# An antibody Fv against a Novosphingobium acyl-CoA thioesterase

The surface this antibody covers on the Novosphingobium acyl-CoA thioesterase is mostly β-strand, with adjoining loops and a little helix. It mixes valines, leucines and threonines with several arginines. Every structure and effect described here comes from a computational model and remains unverified by experiment.

Target sequence: MPTDLNPYGGVFGGWLMCQLALGASSFVARRTGLKAVVVGATDFAFPGVMQVGDELDVHAQLVRTGRTSMTVRTRGFGRARAGDDQVEVVNGTFTFVGLDENDRPKPLAERRKEA

Starting binder: VH: QVQLQQSGAELVKPGASVKLSCKASGYTFTDSNMYWVKQRPGQGLEWIGEIIVLFGDTNFNEKFKSKATLTVDKSSSTAYMQLSSLTSEDSAVYYCTRSFSRAYWGQGTLVTVSA VL: DIQMTQSPASLSVSVGETVTITCRASENIDSVVAWYQQKQGKSPQLLVYAADLRADGVPSRFSGSGSGTQYSLKINSLQSEDFGSYYCQHSYDDTPTFGGGTKLEIK

The two are predicted to dock like this:
């Protein structure tokens, strides 16, 4: 169940989702070397609460590579500066499509030495 | 909640075509790709192909390129697979599924090809 | 196409035993592997994705592991509801393929 975030004491859920998107985008860019666009963002949950002042660690894992698409699961962990305990506060799944210079879907074929 | 509701069983003659549907609900249809999977009675799973719902781009297992056609109707949140030139080898249950970390599967559509 | 060779093809085991099912990929698939359970007459259900991440609601007795070309699904302390068929699948490239399946029968 998502945790409600409010301006009174918790980190805003929209900000958390943006941090996941940035982490996922960075992951995709590193693996493909391509410009990519988010075509879907699904399965978000807010299992814990992040406090103002906590640090956020974003982890990304590849779930699927299609011909032109890549699906990445992201998980965000909040950690108080005074402690080592981490709490998963947000997670979500993003689907990206790689684009050519004309903004058309482009095959993601693994990076290869050019002939 | 995510649901993929597939069309009912089909009894068809060799040489005919059939169009199967998969109606999505509980999420934004264009946020994900749609897989189609074949399972012959008592046998394993075969990936047929996928469609990127937002762009309409398709990708197929070579075995099925001349057999299957994938389309979507965004206004009704419905994916379609047409199977052509049916033979007894096409008798199977066909599933649609979202290809994310949390894979939701349709209930399957039985296609029986009988003279 | 990348081939997924799954073994064993079938197992007959008792409740309480530990089971390991393996998949070997014909080339490196960088842990982009899912495991599915299919009970008779039902749609497949995701158990594990990204080689070792359990899907929501999946009991902790199920675990995935592996890297490179070799992957495994382990079921600790088998329960009676665990019988059925199990499939691995890679989604590393543009043509996902399934392993041939493992039928798990309760003795």
């Amino acid at each position: 169940m998502p945790t409600d975030l409010n301006p009174y004491g918790g980190v805003f859920g929209g900000w958390l989702m943006c941090q996941l998107a940035l982490g996922a985008s960075s992951f995709v860019a590193r693996r493909t070397g391509l410009k990519a666009v988010v075509v879907g963002a699904t399965d978000f949950a807010f299992p814990g609460v992040m406090q103002v002042g906590d640090e956020l660690d974003v982890h990304a894992q590849l779930v699927r590579t299609g011909r032109t698409s890549m699906t990445v699961r992201t998980r965000g962990f909040g950690r108080a500066r005074a402690g080592d305990d981490q709490v998963e506060v947000v997670n979500g799944t993003f689907t990206f499509v790689g684009l050519d210079e004309n903004d058309r879907p482009k095959p993601l074929a693994e990076r290869r030495k050019e002939a | 909640q995510v649901q993929l509701q597939q069309s009912g069983a089909e009894l068809v003659k060799p040489g005919a075509s059939v169009k199967l549907s998969c109606k999505a609900s509980g999420y934004t249809f264009t946020d994900s790709n749609m897989y189609w999977v074949k399972q012959r009675p008592g046998q394993g799973l075969e990936w047929i192909g996928e469609i990127i719902v937002l762009f309409g781009d398709t990708n197929f297992n070579e075995k099925f390129k001349s057999k299957a056609t994938l389309t979507v109707d965004k206004s009704s949140s419905t994916a379609y697979m047409q199977l052509s030139s049916l033979t007894s080898e096409d008798s199977a249950v066909y599933y649609c599924t979202r290809s994310f970390s949390r894979a939701y599967w349709g209930q399957g559509t039985l296609v029986t090809v009988s003279a | 196409d990348i081939q997924m060779t799954q073994s064993p093809a079938s197992l007959s085991v008792s409740v309480g035993e530990t089971v390991t099912i393996t998949c070997r990929a014909s080339e490196n698939i960088d842990s982009v592997v899912a495991w599915y359970q299919q009970k008779q007459g039902k749609s497949p259900q995701l158990l594990v994705y990204a080689a070792d991440l359990r899907a929501d609601g999946v009991p902790s007795r199920f675990s995935g592991s592996g890297s490179g070309t070799q992957y495994s699904l382990k079921i600790n302390s088998l329960q009676s509801e665990d019988f059925g068929s199990y499939y691995c699948q890679h989604s590393y490239d543009d043509t996902p393929t399934f392993g041939g399946g493992t039928k798990l029968e309760i003795k």

HC and LC mark the binder's heavy and light chains, each numbered sequentially, and unprefixed residues belong to the target. Each design is built on and compared with the current lead, initially the starting binder.

## The heavy-chain loops and the strand face

Should the binder carry HC p.Phe55Gly and HC p.Arg98Phe, its predicted affinity falls. In the lead, HC Phe55 of CDR-H2 rests on Val97 and Pro105, while HC Arg98 of CDR-H3 forms a salt bridge with Asp43. The replacements remove both the ring and the charge, and the model cannot place the binder reliably. Either loss could be responsible.

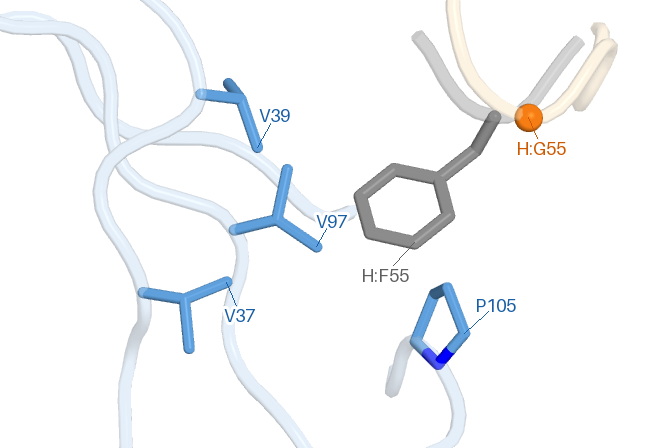
HC p.Phe55Gly near Val37, Val39, Val97 and Pro105, with the old side chain gray, the new one orange and target residues blue. Here and below, any dashes link polar atoms that lie close in one sampled model; the text goes by what most predictions agree on, which may be fewer bonds.

The design with HC p.Ile52Phe and LC p.Val32Ile is a far weaker predicted hit than the current lead. HC Ile52 lies against Val97, and LC Val32 of CDR-L1 against Leu62. Both replacements add bulk where contact already exists, so crowding at either site may explain why no dependable pose emerges.

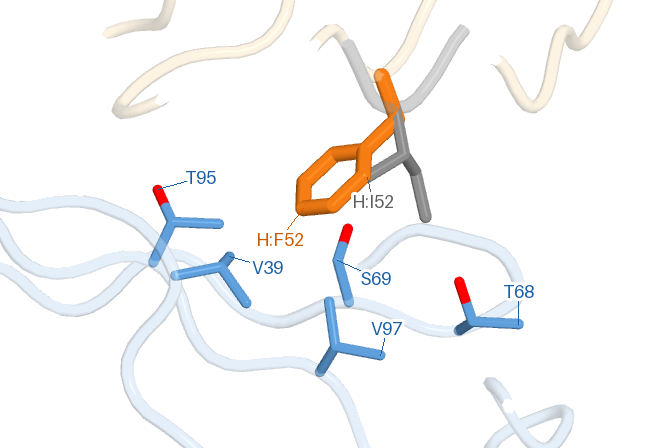
HC p.Ile52Phe beside Val39, Ser69, Thr95 and Val97.

Relative to the current lead, HC p.Thr30Met with HC p.Glu50Ile is predicted to bind much worse. HC Thr30 only grazes Val39, but HC Glu50 pairs with the charge of Arg64, which isoleucine cannot do. The binder's placement becomes uncertain. The missing salt bridge is the likelier cause, although neither replacement is tested alone.

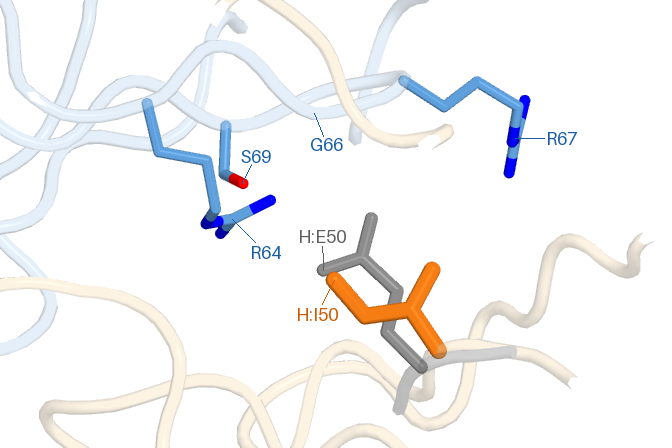
HC p.Glu50Ile near Arg64 and Arg67, with the variant laid onto the earlier design's pose.

With HC p.Asn33Met and HC p.Asn59Val, modelled binding holds steady. HC Met33 trades a hydrogen bond to Ser69 for packing, and HC Val59 leans on Arg67 as the asparagine did. Elsewhere, HC Asp57 gains a salt bridge to Arg104 and the LC Ala50 backbone bonds to Gln61, while HC Asp31 leaves Gly40. These shifts may cancel, and the lead is unchanged.

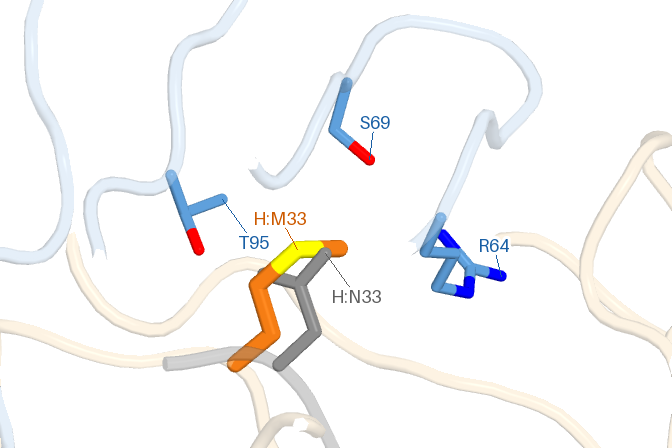
HC p.Asn33Met with Arg64, Ser69 and Thr95.

HC p.Phe55Tyr, compared with the current lead, produces tighter predicted binding. Tyrosine keeps the ring on Val97 and Pro105 and also reaches Leu99, which suggests fuller coverage of this nonpolar patch. HC Ser99 and HC Ser101 gain hydrogen bonds to Asp43 and HC Phe100 meets Val63, though HC Tyr35 loses Arg64. This design becomes the current lead.

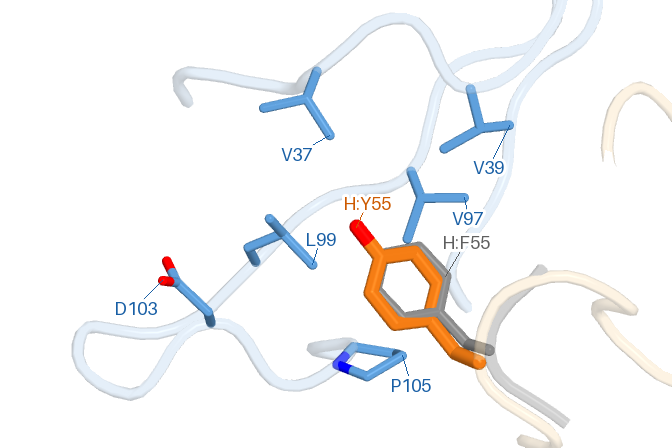
HC p.Phe55Tyr among Val39, Val97, Leu99 and Pro105.

## The contacts around Gly40, Leu62 and Thr65

HC p.Asp31Asn with LC p.Tyr92Phe seems, in the model, to leave affinity intact. HC Asn31 sits on Gly40 just as the aspartate did, so that contact appears not to need a charge. LC Tyr92 of CDR-L3 merely brushes Thr65, and phenylalanine adds only faint contact with Arg31 and Leu62. HC Ser99 and HC Ser101 lose contacts with Asp43. The pair is not kept.

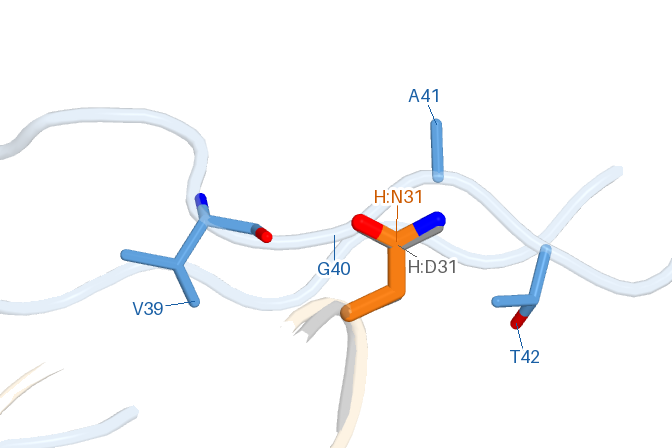
HC p.Asp31Asn beside Val39, Gly40, Ala41 and Thr42.

Should the binder carry LC p.Ala50Leu, its expected affinity falls sharply. This CDR-L2 alanine lightly touches Gln61 and Leu62, and with leucine the model finds no convincing pose. The light contact may reflect a narrow gap that takes a methyl group but not a bulky branch.

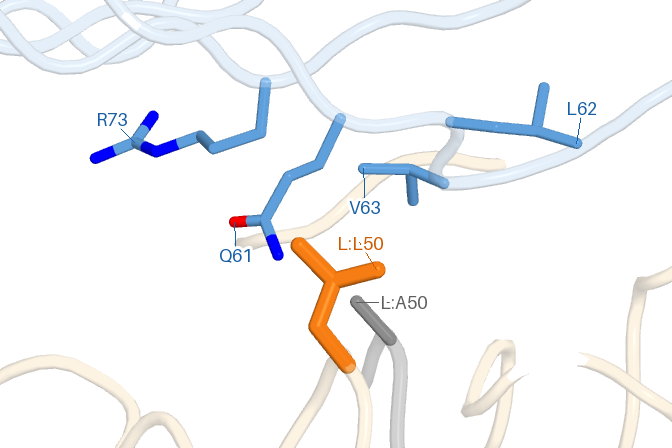
LC p.Ala50Leu near Gln61, Leu62, Val63 and Arg73.

The design with LC p.Tyr92Ser is a comparable predicted hit to the current lead, which stays. Serine skims Thr65 as tyrosine did, so the ring apparently contributes little. HC Asp31 picks up Thr42, but HC Ser99 and HC Ser101 again lose contacts with Asp43, and HC Arg102 approaches the like-charged Arg73.

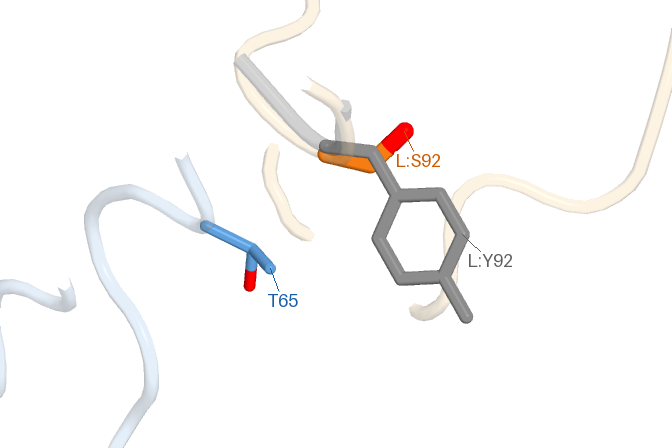
LC p.Tyr92Ser next to Thr65.

## The Arg67 loop and the Pro105 patch

Relative to the current lead, LC p.Asp94Glu with LC p.Pro96Lys is expected to bind far worse. In CDR-L3, LC Asp94 lies against Arg67 and LC Pro96 against Arg64. The new design has no trustworthy pose. Lysine would bring a positive charge close to Arg64, a plausible source of repulsion, but the longer glutamate may also fit poorly.

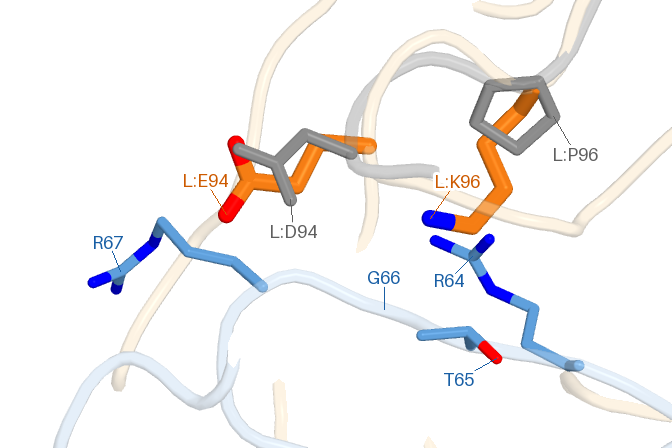
LC p.Asp94Glu and LC p.Pro96Lys near Arg64 and Arg67, with the variant laid onto the earlier design's pose.

With HC p.Tyr55Lys, modelled binding deteriorates against the current lead. The flexible, charged lysine holds none of the ring's contacts with Val97, Leu99 and Pro105, and the binder shifts. HC Asp31, HC Asn33 and HC Ile52 lose their hold on Gly40, Ser69 and Val97, respectively. New contacts from LC Val32 to Arg64 and from LC Asp52 to Gln61 apparently do not compensate.

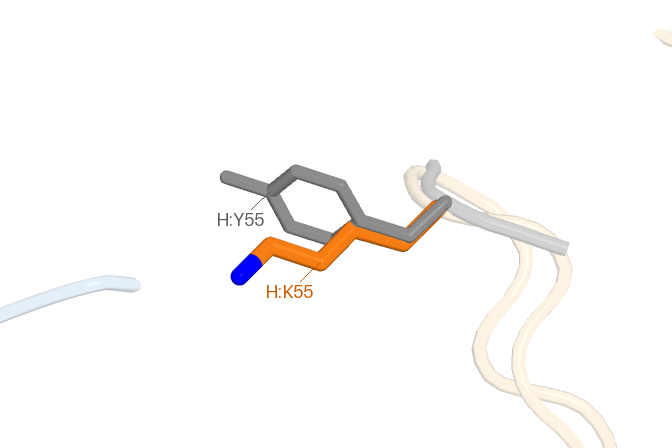
HC p.Tyr55Lys, with the old binder laid onto the new pose and no target residue close enough to draw.

HC p.Tyr55His, compared with the current lead, produces much looser predicted binding. No reliable pose remains. Histidine is aromatic, but smaller and more polar than tyrosine or phenylalanine, so the Val97 patch seems to need a broad, largely nonpolar ring. The contacts do not explain why histidine fares worse than lysine.

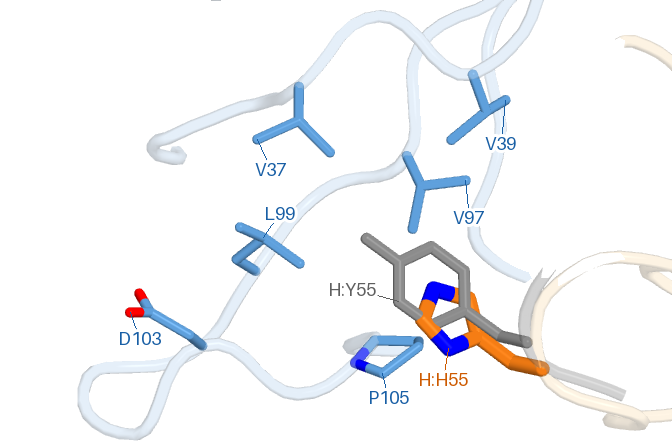
HC p.Tyr55His among Val39, Val97, Leu99 and Pro105.

## CDR-H3 and the light-chain loops

HC p.Arg102Ser with LC p.Ser91Gly seems to enhance computed affinity. HC Arg102 has no stable contact in the lead, whereas serine hydrogen-bonds to Asp43, a bond that HC Ser99 and HC Ser101 now give up. LC Gly91 sheds side-chain packing on Arg64 but keeps its backbone bonds to Arg64 and Thr65. LC Asp52 gains a hydrogen bond to Gln61, and HC Phe100 leaves Val63. The smaller residues may let the loops settle better, though credit cannot be divided between them. Both enter the current lead.

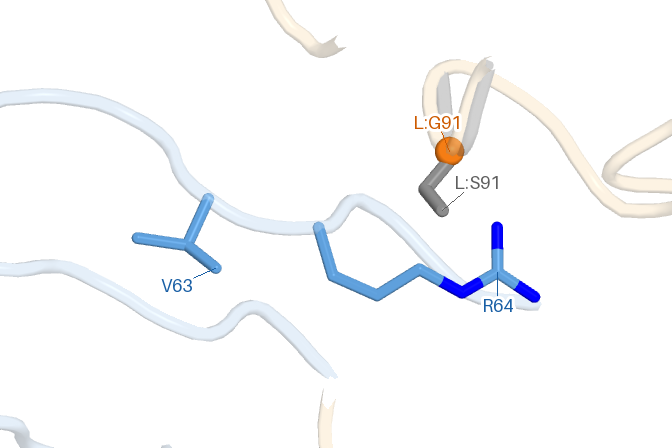
LC p.Ser91Gly beside Val63 and Arg64.

Should the binder carry HC p.Phe100Glu and LC p.Val32Ala, its predicted affinity stays about level. HC Phe100 by now packs against Arg64, while the glutamate rests on Thr71 and forms no salt bridge. LC Ala32 keeps Leu62 but loses Val63. LC Asp30 also meets Leu62, and LC Gly91 loses its backbone bond to Arg64. Neither original side chain looks essential, and the lead stands.

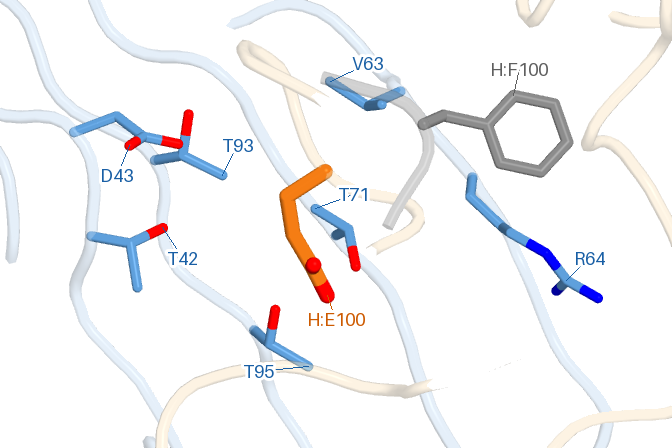
HC p.Phe100Glu near Asp43, Arg64, Thr71 and Thr93.

The design with LC p.Asp94Gly and LC p.Pro96Ile is a stronger predicted hit than the current lead. LC Gly94 gives up packing on Arg67 and makes backbone hydrogen bonds to Arg64 and Thr65. LC Ile96 keeps a nonpolar contact with Arg64. The backbone bond from LC Asp93 moves from Arg64 to Thr65, and the LC Thr95 backbone engages Arg64. Adding glycine and removing proline may together free CDR-L3 to follow the target's strand. Both replacements are carried forward.

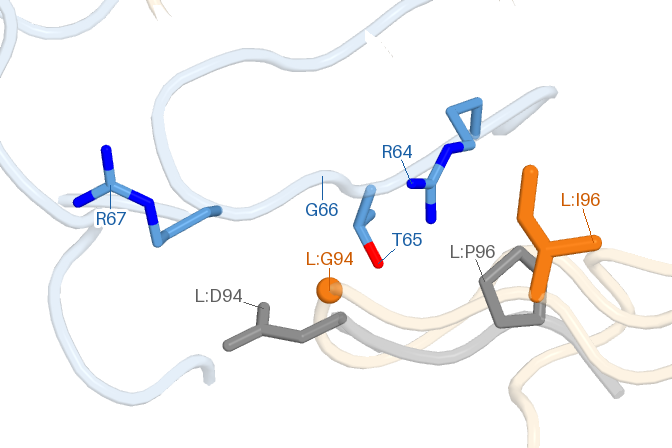
LC p.Asp94Gly and LC p.Pro96Ile along Arg64, Thr65, Gly66 and Arg67.

Relative to the current lead, LC p.Ser31Asn is predicted to bind about the same. Both small polar residues make only glancing contact with Leu62, so this CDR-L1 position probably matters little. The replacement is not kept.

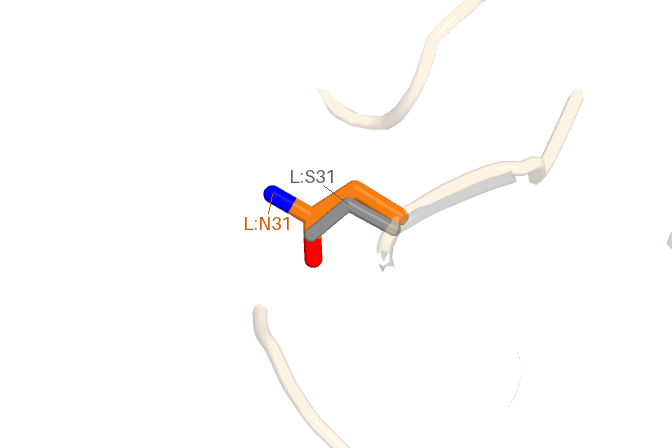
LC p.Ser31Asn, with no target residue close enough to draw.

## The assembled interface

The best design overall combines HC p.Phe55Tyr, HC p.Arg102Ser, LC p.Ser91Gly, LC p.Asp94Gly and LC p.Pro96Ile. It is predicted to bind far better than the starting binder, with moderate confidence in the modelled interface.

Final binder: VH: QVQLQQSGAELVKPGASVKLSCKASGYTFTDSNMYWVKQRPGQGLEWIGEIIVLYGDTNFNEKFKSKATLTVDKSSSTAYMQLSSLTSEDSAVYYCTRSFSSAYWGQGTLVTVSA VL: DIQMTQSPASLSVSVGETVTITCRASENIDSVVAWYQQKQGKSPQLLVYAADLRADGVPSRFSGSGSGTQYSLKINSLQSEDFGSYYCQHGYDGTITFGGGTKLEIK

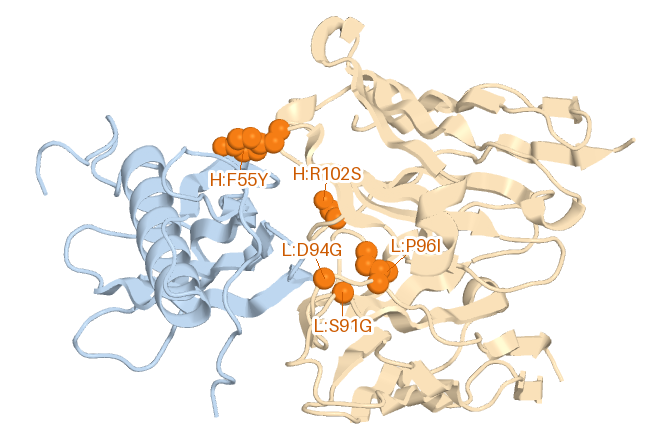
The whole final complex, with the target pale blue, the binder pale orange and side chains that differ from the start as orange spheres.

The predictions favor a broad ring at HC position 55, preferably tyrosine, covering Val39, Val97, Leu99 and Pro105, with HC Ile52 and HC Leu54 packing alongside. They also favor backbone hydrogen bonds from CDR-L3 to Arg64 and Thr65, with glycines at LC positions 91 and 94 and isoleucine at 96. Serine at HC position 102 accompanies this arrangement.

Complementary charges persist in the final model: HC Glu50 pairs with Arg64, HC Asp57 with Arg67, LC Asp30 with Arg31, and HC Arg98 with Asp43. LC positions 31 and 92 appear tolerant.

The clearest replacements to avoid are lysine or histidine at HC position 55 and leucine at LC position 50. On evidence from paired replacements only, the predictions also argue against removing HC Glu50 or HC Arg98, enlarging HC Ile52 or LC Val32, and placing a positive charge beside Arg64.